Client: The target is a DUF7674 family protein from Chitinophagaceae.

Target sequence: MLNQYEVPALIADEFPEIREPLAKLSNNGNITKVVEVFARYTEENVHDHNLHIVEKCMKLADRIYVKGNEIVKNAIENVFIFSFSTMRHLCNRVEWRIIQARIPVTLYSTYIKQVNHSED

Starting binder sequence: MFTEEQREKFLARLQRFQERAAEMREQGEDTEVFDHYVSLFLDMIAEPEGFSEEDLERTADNIEELAARQ

A model of the two together, with the target as the first chain:
């Protein structure tokens, strides 16, 4: 299983532009903050219409979610998947339809359960 | 825009997914996520702008994966 100390390097290797903020977090095991940096990077790329980068983010988040230990999985669920609602609001209708279709099935299934079991 | 042949292919897959969803409901299975994906697939066929054939194939494969997890 992937632990919280291994995640920052995985993200930084794929996305060097956020390597510095991730490096500051790597020794603390603060997986929530690590995933916050990753989620905000993903949101920025949604805002900037960089759908190829967004797809790469979704694929990496899926690998981290599937292979992660319980602490890592909880951080992906509570921060990254939870941020899909923010990403939706950053998109026009056409962009969101494309992003939905490209979110890996495990992540999107989890998101749908979050939405359907919320009071909204 | 999809060719008529592509569209007919995707509509045939959609029909099979809808039949599978009905079977799952009759068996008392939870179809919540499956129904959402089938609805997404239907919407992609109905409004294909912005989607490639690969996008539709990937969504259909995801639906099949969800069916296999049951």
């Amino acid at each position: 299983m992937l632990n919280q100390y291994e995640v920052p390097a995985l993200i930084a290797d794929e996305f060097p532009e956020i390597r510095e903020p991730l490096a500051k977090l790597s020794n603390n095991g603060n997986i929530t903050k690590v995933v916050e940096v990753f989620a905000r990077y993903t949101e920025e790329n949604v805002h900037d219409h960089n759908l190829h980068i967004v797809e790469k983010c979704m694929k990496l988040a899926d690998r981290i979610y599937v292979k992660g230990n319980e602490i890592v999985k909880n951080a992906i669920e509570n921060v990254f998947i939870f941020s899909f609602s923010t990403m939706r609001h950053l998109c026009n209708r056409v962009e969101w339809r494309i992003i939905q279709a490209r979110i890996p099935v495990t992540l999107y299934s989890t998101y749908i359960k979050q939405v359907n079991h919320s009071e909204d | 825009m999809f060719t008529e042949e592509q569209r007919e292919k995707f509509l045939a897959r959609l029909q099979r997914f809808q039949e599978r969803a009905a079977e799952m409901r009759e068996q008392g299975e939870d179809t919540e996520v499956f129904d959402h994906y089938v609805s997404l697939f239907l919407d992609m066929i109905a409004e294909p702008e912005g989607f490639s054939e690969e996008d539709l194939e990937r969504t259909a494969d995801n639906i099949e994966e969800l069916a296999a997890r049951q």

Consultant: All structures and binding outcomes here are computed predictions, and none has been measured.

Client: Say the first trial engineers V33H/Y37K into the binder. Gain, loss, or no real change in binding?

Consultant: A large predicted loss. The binder's V33 packs against target S109, I112 and K113, and its Y37 against V105 and Y108. The variant has no reliable pose, so I can only infer that this largely hydrophobic patch takes badly to a polar ring and a charge together. The starting design remains the baseline.

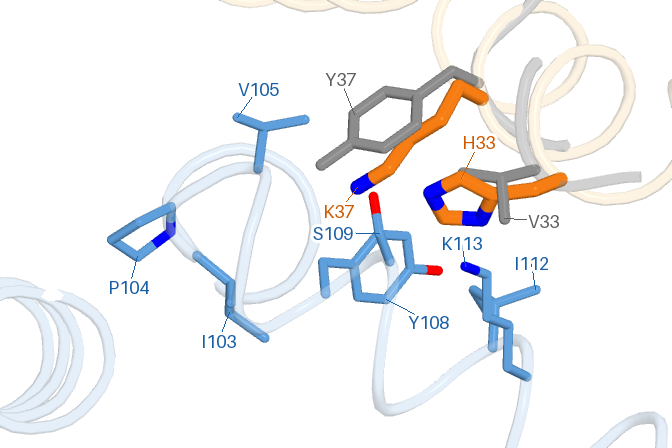
V33H/Y37K laid onto the starting pose near target V105, Y108, S109 and I112, with old side chains gray, new ones orange and target residues blue. Throughout, dashed lines are the polar contacts of just the one model drawn; a bond that most other predictions lack is treated as absent in the text.

Client: After E32G/E47W, does binding go down?

Consultant: Yes, predicted binding drops sharply. Binder E32 hydrogen-bonds to target N116, and E47 forms salt bridges with target R93 and R97. No dependable placement emerges for the variant, but glycine has no side chain to bond with, and tryptophan cannot balance the arginines' charge. Either could matter.

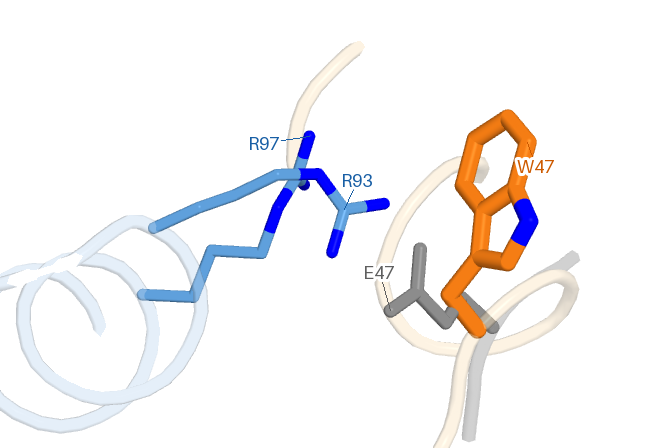
E47W beside target R93 and R97.

Client: Would you expect F2I/R58A to help the binder engage the target?

Consultant: Yes, it should help. Binder R58 sits close to target R102, positive against positive, whereas alanine removes that repulsion and rests on target A101. Binder D30 and E32 also gain salt bridges to target K113, though E47 loses its bridge to R97. Position 2 has no lasting contact either way, so charge relief is the likelier explanation, although it isn't isolated. Both mutations enter the baseline.

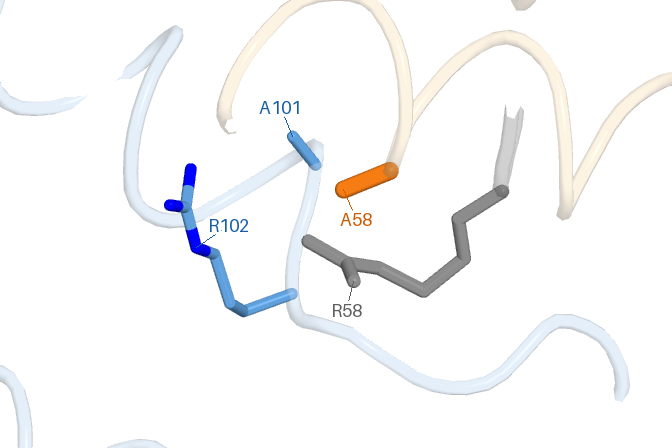
R58A beside target A101 and R102.

Client: Suppose we add E54Q/L66N. Gain, loss, or no real change?

Consultant: A large loss is predicted. In the baseline's third helix, E54 pairs with target R102 and L66 lies against target V105. The variant's pose is uncertain, but neutralizing the acid and putting a polar amide beside a valine plausibly undermine both contacts.

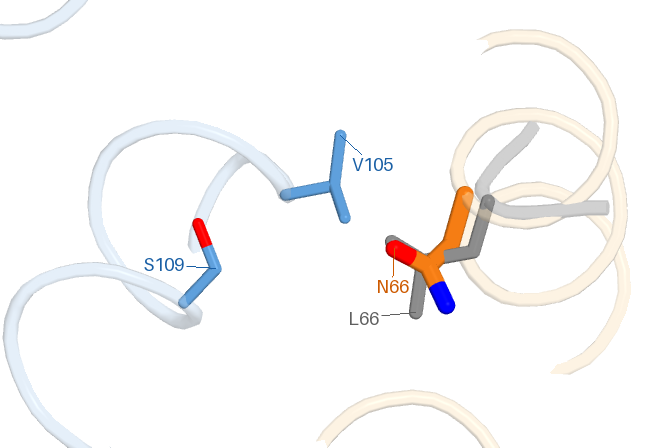
L66N near target V105 and S109.

Client: Does binding fall with E32K/L40D/D55M?

Consultant: Yes, steeply, in the prediction. Binder E32 gives up its salt bridge to target K113 and its hydrogen bond to N116, which lysine only grazes. M55 still touches target I98 but cannot pair with R102. D40 trades leucine's packing on target Q100 for a hydrogen bond and gains a salt bridge to R97, apparently too little to compensate.

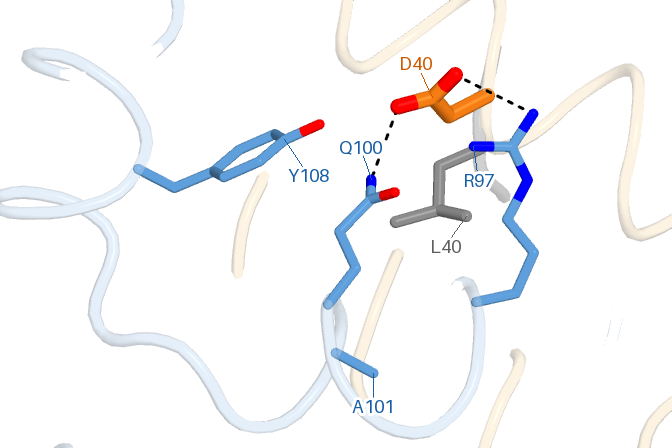
L40D among target R97, Q100, A101 and Y108.

Client: Should Y37N/E47Q help engagement?

Consultant: No, it should hinder it badly. The baseline's Y37 leans on target Y108, and its E47 pairs with target R93. The variant cannot be placed with confidence. Asparagine offers no ring and glutamine no charge, so two mutations that look mild may each remove something useful.

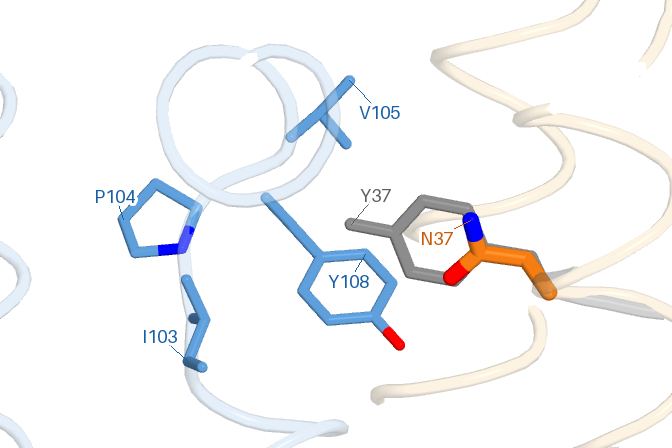
Y37N laid onto the baseline's pose near target V105 and Y108.

Client: Say we introduce E54D/N62A. Which way does binding move?

Consultant: Far down, by prediction. Binder E54 bridges to target R102, which the shorter aspartate scarcely reaches. Binder N62 hydrogen-bonds to the backbone of target A101 and packs against V105, while alanine loses the bond and most of the packing. Reach seems to matter as well as charge.

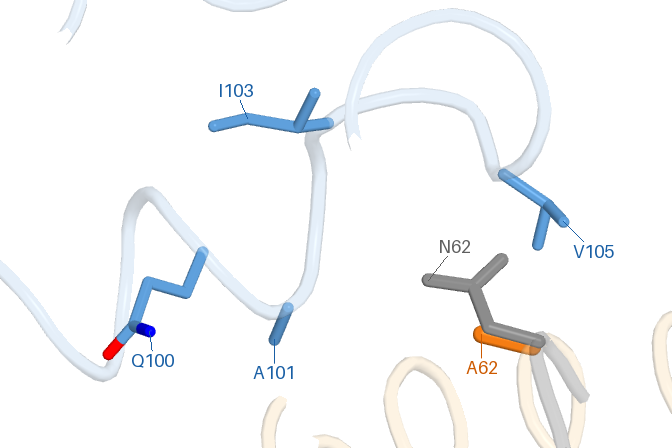
N62A near target A101, I103 and V105.

Client: After G50D/S52E, is binding weaker?

Consultant: No, it is predicted to be stronger. In the binder's loop, G50 only brushes target V94 and I98, while aspartate settles against V94. Position 52 makes no consistent contact before or after. Binder Y37 regains target V105, and N62 adds a hydrogen bond to the backbone of target I103. Extra negative charge may also suit this arginine-rich region, though neither acid forms a salt bridge. The pair joins the baseline.

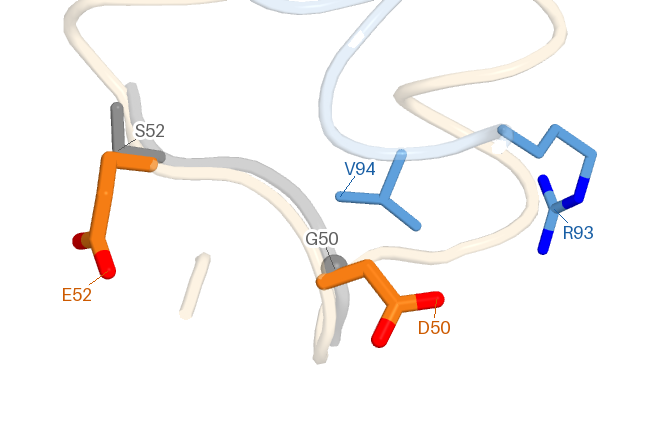
G50D/S52E near target R93 and V94.

Client: Would you expect N62H/E65R to help?

Consultant: No, it should hinder engagement. Histidine keeps the hydrogen bonds that binder N62 makes to the target backbone, and its contact with V105. Arginine abandons E65's packing on target V105, and binder R69 loses hold of V105 and T106. The end of the third helix seems to loosen, but I can't assign that to one mutation.

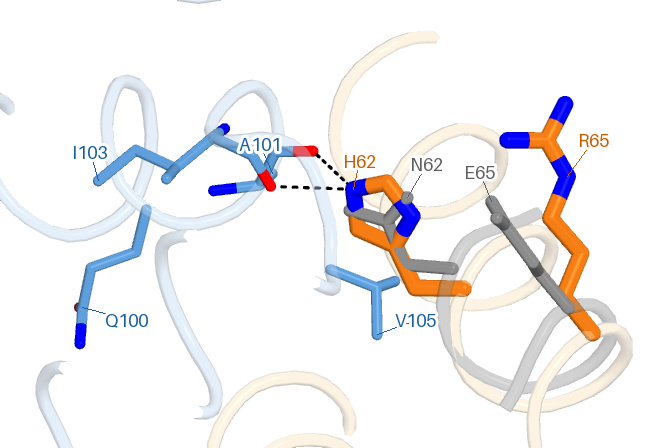
N62H/E65R near target A101, I103 and V105.

Client: With F51K/L66V, is it gain, loss, or no real change?

Consultant: A large predicted loss. Binder F51 nestles against target V94, R97 and I98, whereas lysine finds no stable contact. It probably suits neither the hydrophobic residues nor the positive arginine. Valine at binder position 66 still meets target V105, so suspicion falls mainly on the lost ring.

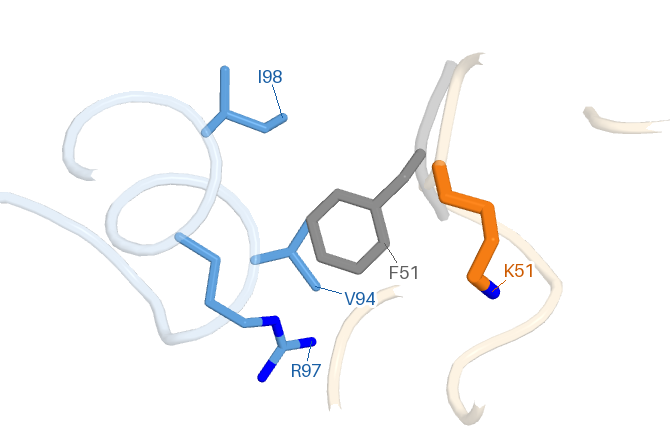
F51K beside target V94, R97 and I98.

Client: Does V33H/D43E lower binding?

Consultant: Yes, modelled binding goes down. Binder V33 touches target S109 and I112, while histidine shifts to V105 and S109, and binder E32 also leaves I112. E43 keeps the aspartate's salt bridge to target R97 and adds one to R93. The lost hydrophobic packing may outweigh that extra charge pair.

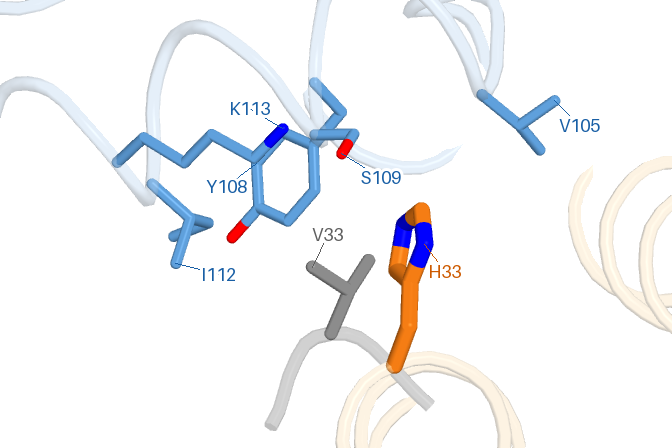
V33H among target V105, Y108, S109 and I112.

Client: Might A58F/E65A improve engagement?

Consultant: No, it should weaken it. Phenylalanine extends binder position 58 from target A101 to the target's E55 and R102, but A65 nearly loses V105. Binder N62 and R69 also drop their hydrogen bonds to target I103 and T106, although H36 gains one to Y108. The bulky ring may nudge the third helix out of place, or the shortened side chain at 65 may support it less.

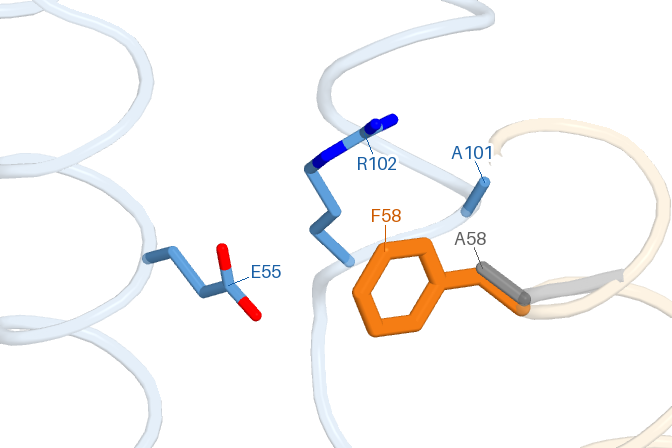
A58F beside the target's E55, A101 and R102.

Client: Say we put in D30N/D55E. What happens to binding?

Consultant: The prediction is a large loss. Neutralizing binder D30 removes its salt bridge to target K113. Binder E55 keeps the bridge to target R102 and touches I98, yet Y37 loses target V105 and N62 its bond to I103. The missing charge is the most visible cost, though the longer acid may also shift the fit.

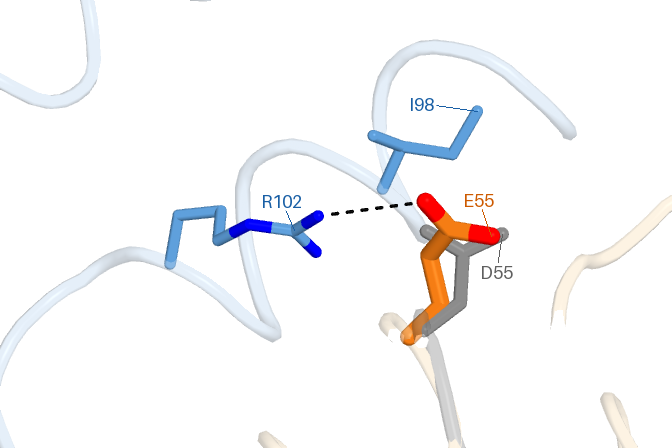
D55E beside target I98 and R102.

Client: After L40P/M44L/D50E, does binding decline?

Consultant: Yes, it is expected to decline. The contacts explain little: binder positions 40 and 44 still meet target R97, 40 still meets Q100, and 50 stays on V94. Only binder N62's bond to target I103 disappears. Proline cannot donate a backbone hydrogen bond, so it may strain the second helix.

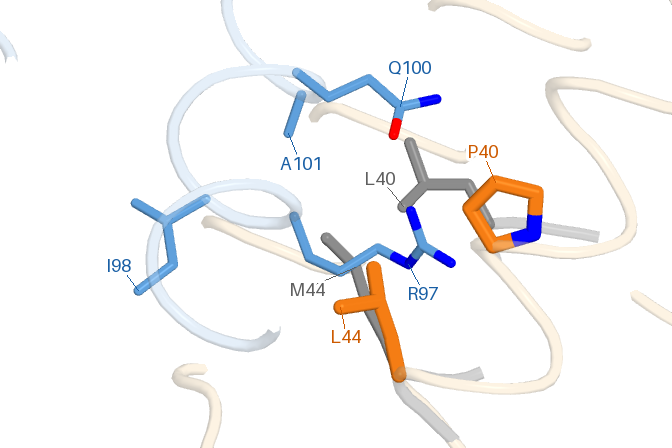
L40P/M44L near target R97, I98, Q100 and A101.

Client: Would you expect H36Q/Y37H/F51Y to help?

Consultant: Yes, it should help. Binder Q36 keeps the contact with target I112 and adds packing and a hydrogen bond to Y108. H37 lets go of target V105 but still presents a ring to Y108. Y51 preserves the packing on target V94, R97 and I98, and adds a hydrogen bond to R97. Binder E47 recovers its bridge to R97, though N62 loses its bond to I103. Adding polar bonds while retaining most packing probably explains the gain. All three go into the baseline, sharing the credit.

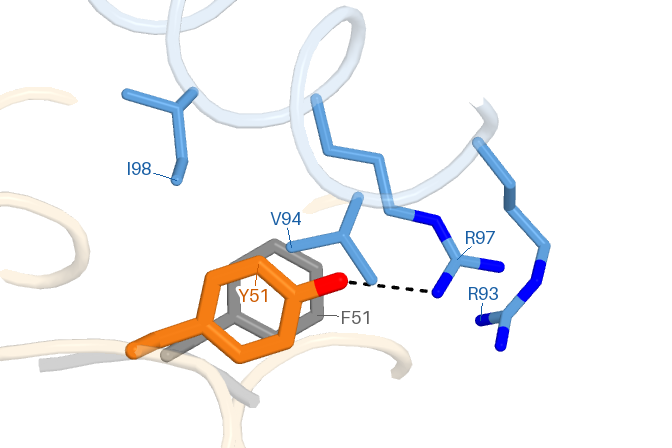
F51Y among target R93, V94, R97 and I98.

Client: Suppose we make F17Y/E65R. Gain, loss, or no real change?

Consultant: No real change is predicted, so the baseline stays. Binder position 17, in the first helix, has no sustained target contact with either ring. R65 only skims target V105, and binder R69 loses its bond to T106 while N62 regains its bond to I103. These shifts may cancel, and E65's packing looks dispensable here.

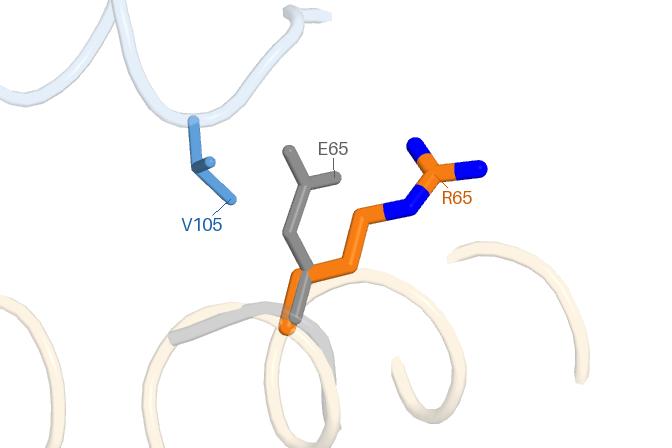
E65R beside target V105.

Client: Does binding drop after Y51Q/R69S?

Consultant: Yes, the predicted drop is large. Glutamine hardly reaches target V94 and R97, giving up the tyrosine's packing and hydrogen bond. Serine loses binder R69's bond to target T106. Binder Q36's bond to target Y108 goes too, suggesting that weakening these separate sites unsettles the wider interface.

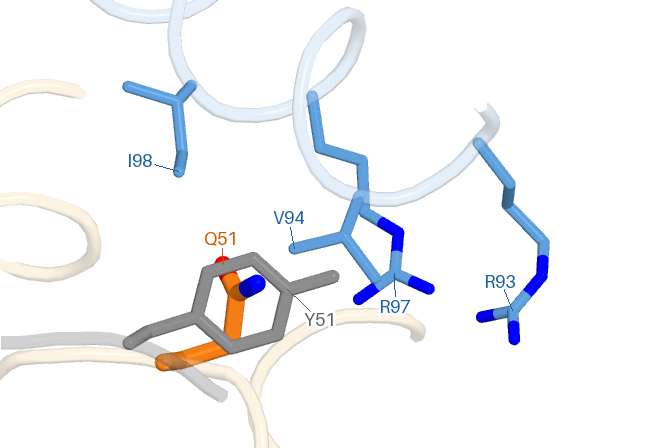
Y51Q among target R93, V94, R97 and I98.

Client: Should E54L/D55E/N62Y help the binder engage?

Consultant: No, it should hinder it severely. Binder E54 is now only marginally near target R102, but D55 pairs with that arginine, and N62 bonds to the backbone of target A101. With no trustworthy pose for the variant, I can only suggest that tyrosine crowds this close approach, or that altering both acids disturbs the pairing.

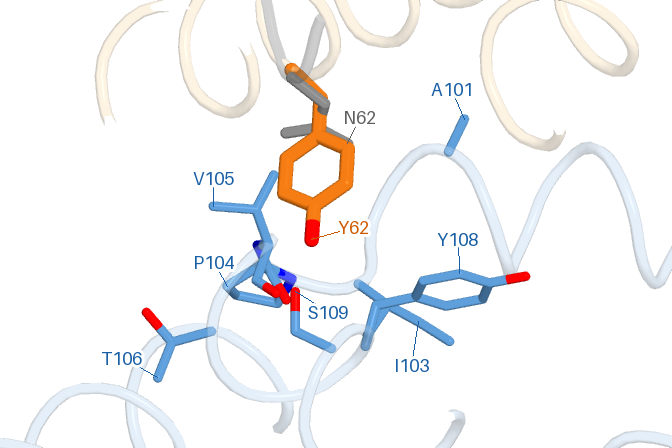
N62Y laid onto the baseline's pose near target A101, I103 and V105.

Client: Say we engineer in D43E/Y51M. Gain, loss, or no real change?

Consultant: A predicted loss. Binder E43 keeps the packing and salt bridge with target R97. Methionine, though hydrophobic, makes only glancing contact with target V94 and I98 and loses the bond to R97. That points to the ring's shape, although D43E appears only in weaker variants and may contribute.

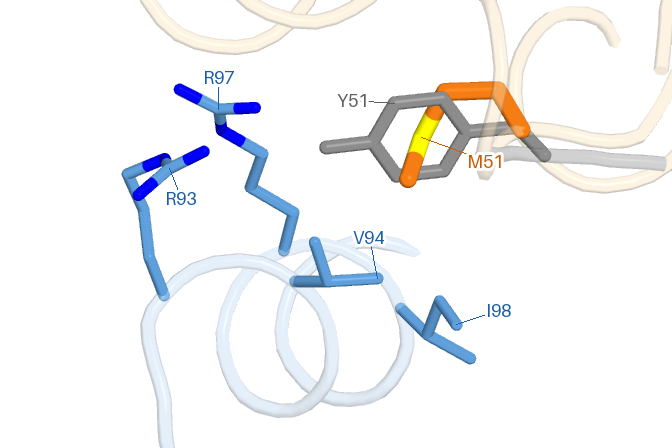
Y51M among target R93, V94, R97 and I98.

Client: Which design is best overall?

Consultant: The baseline carrying F2I/H36Q/Y37H/G50D/F51Y/S52E/R58A. It is predicted to bind far better than the starting design, with a confidently modelled interface.

Final sequence: MITEEQREKFLARLQRFQERAAEMREQGEDTEVFDQHVSLFLDMIAEPEDYEEEDLEATADNIEELAARQ

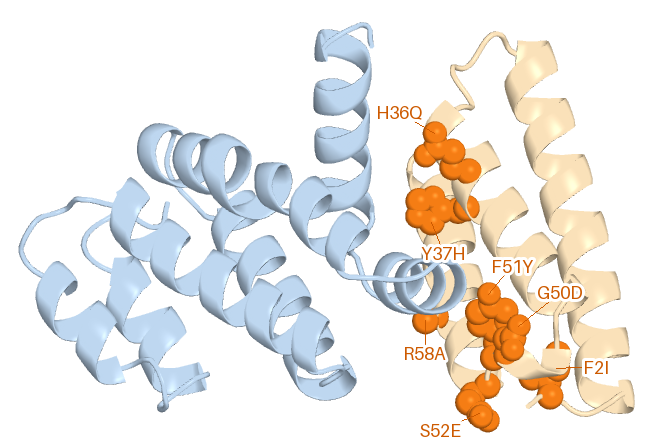
The final complex, with the target pale blue, the binder pale orange and side chains that differ from the start as orange spheres.

Client: What does this target want from a binder?

Consultant: The predictions favor acids facing its positive residues, with closely fitted packing between them. Binder D43 and E47 serve target R93 and R97, and D55 serves R102. An aromatic ring at binder position 51 covers target V94, R97 and I98, with tyrosine adding a hydrogen bond.

Along the second helix, they favor a compact hydrophobic residue at 33, glutamine at 36 and a ring at 37 around target Y108 and I112, with L40 against R97 and Q100 and E32 bonding to N116. Along the third, they favor a small neutral residue at 58, asparagine at 62 for the target backbone, leucine at 66 against V105, and R69 reaching T106.

They disfavor positive charge beside target R102 or K113, removing the ring at binder position 37 or 51, bulk at 58 or 62, and proline within the second helix. Neutralizing or resizing the acids at 30, 47, 54 and 55 also looks risky. Because every trial combines mutations, each single-position preference remains an inference.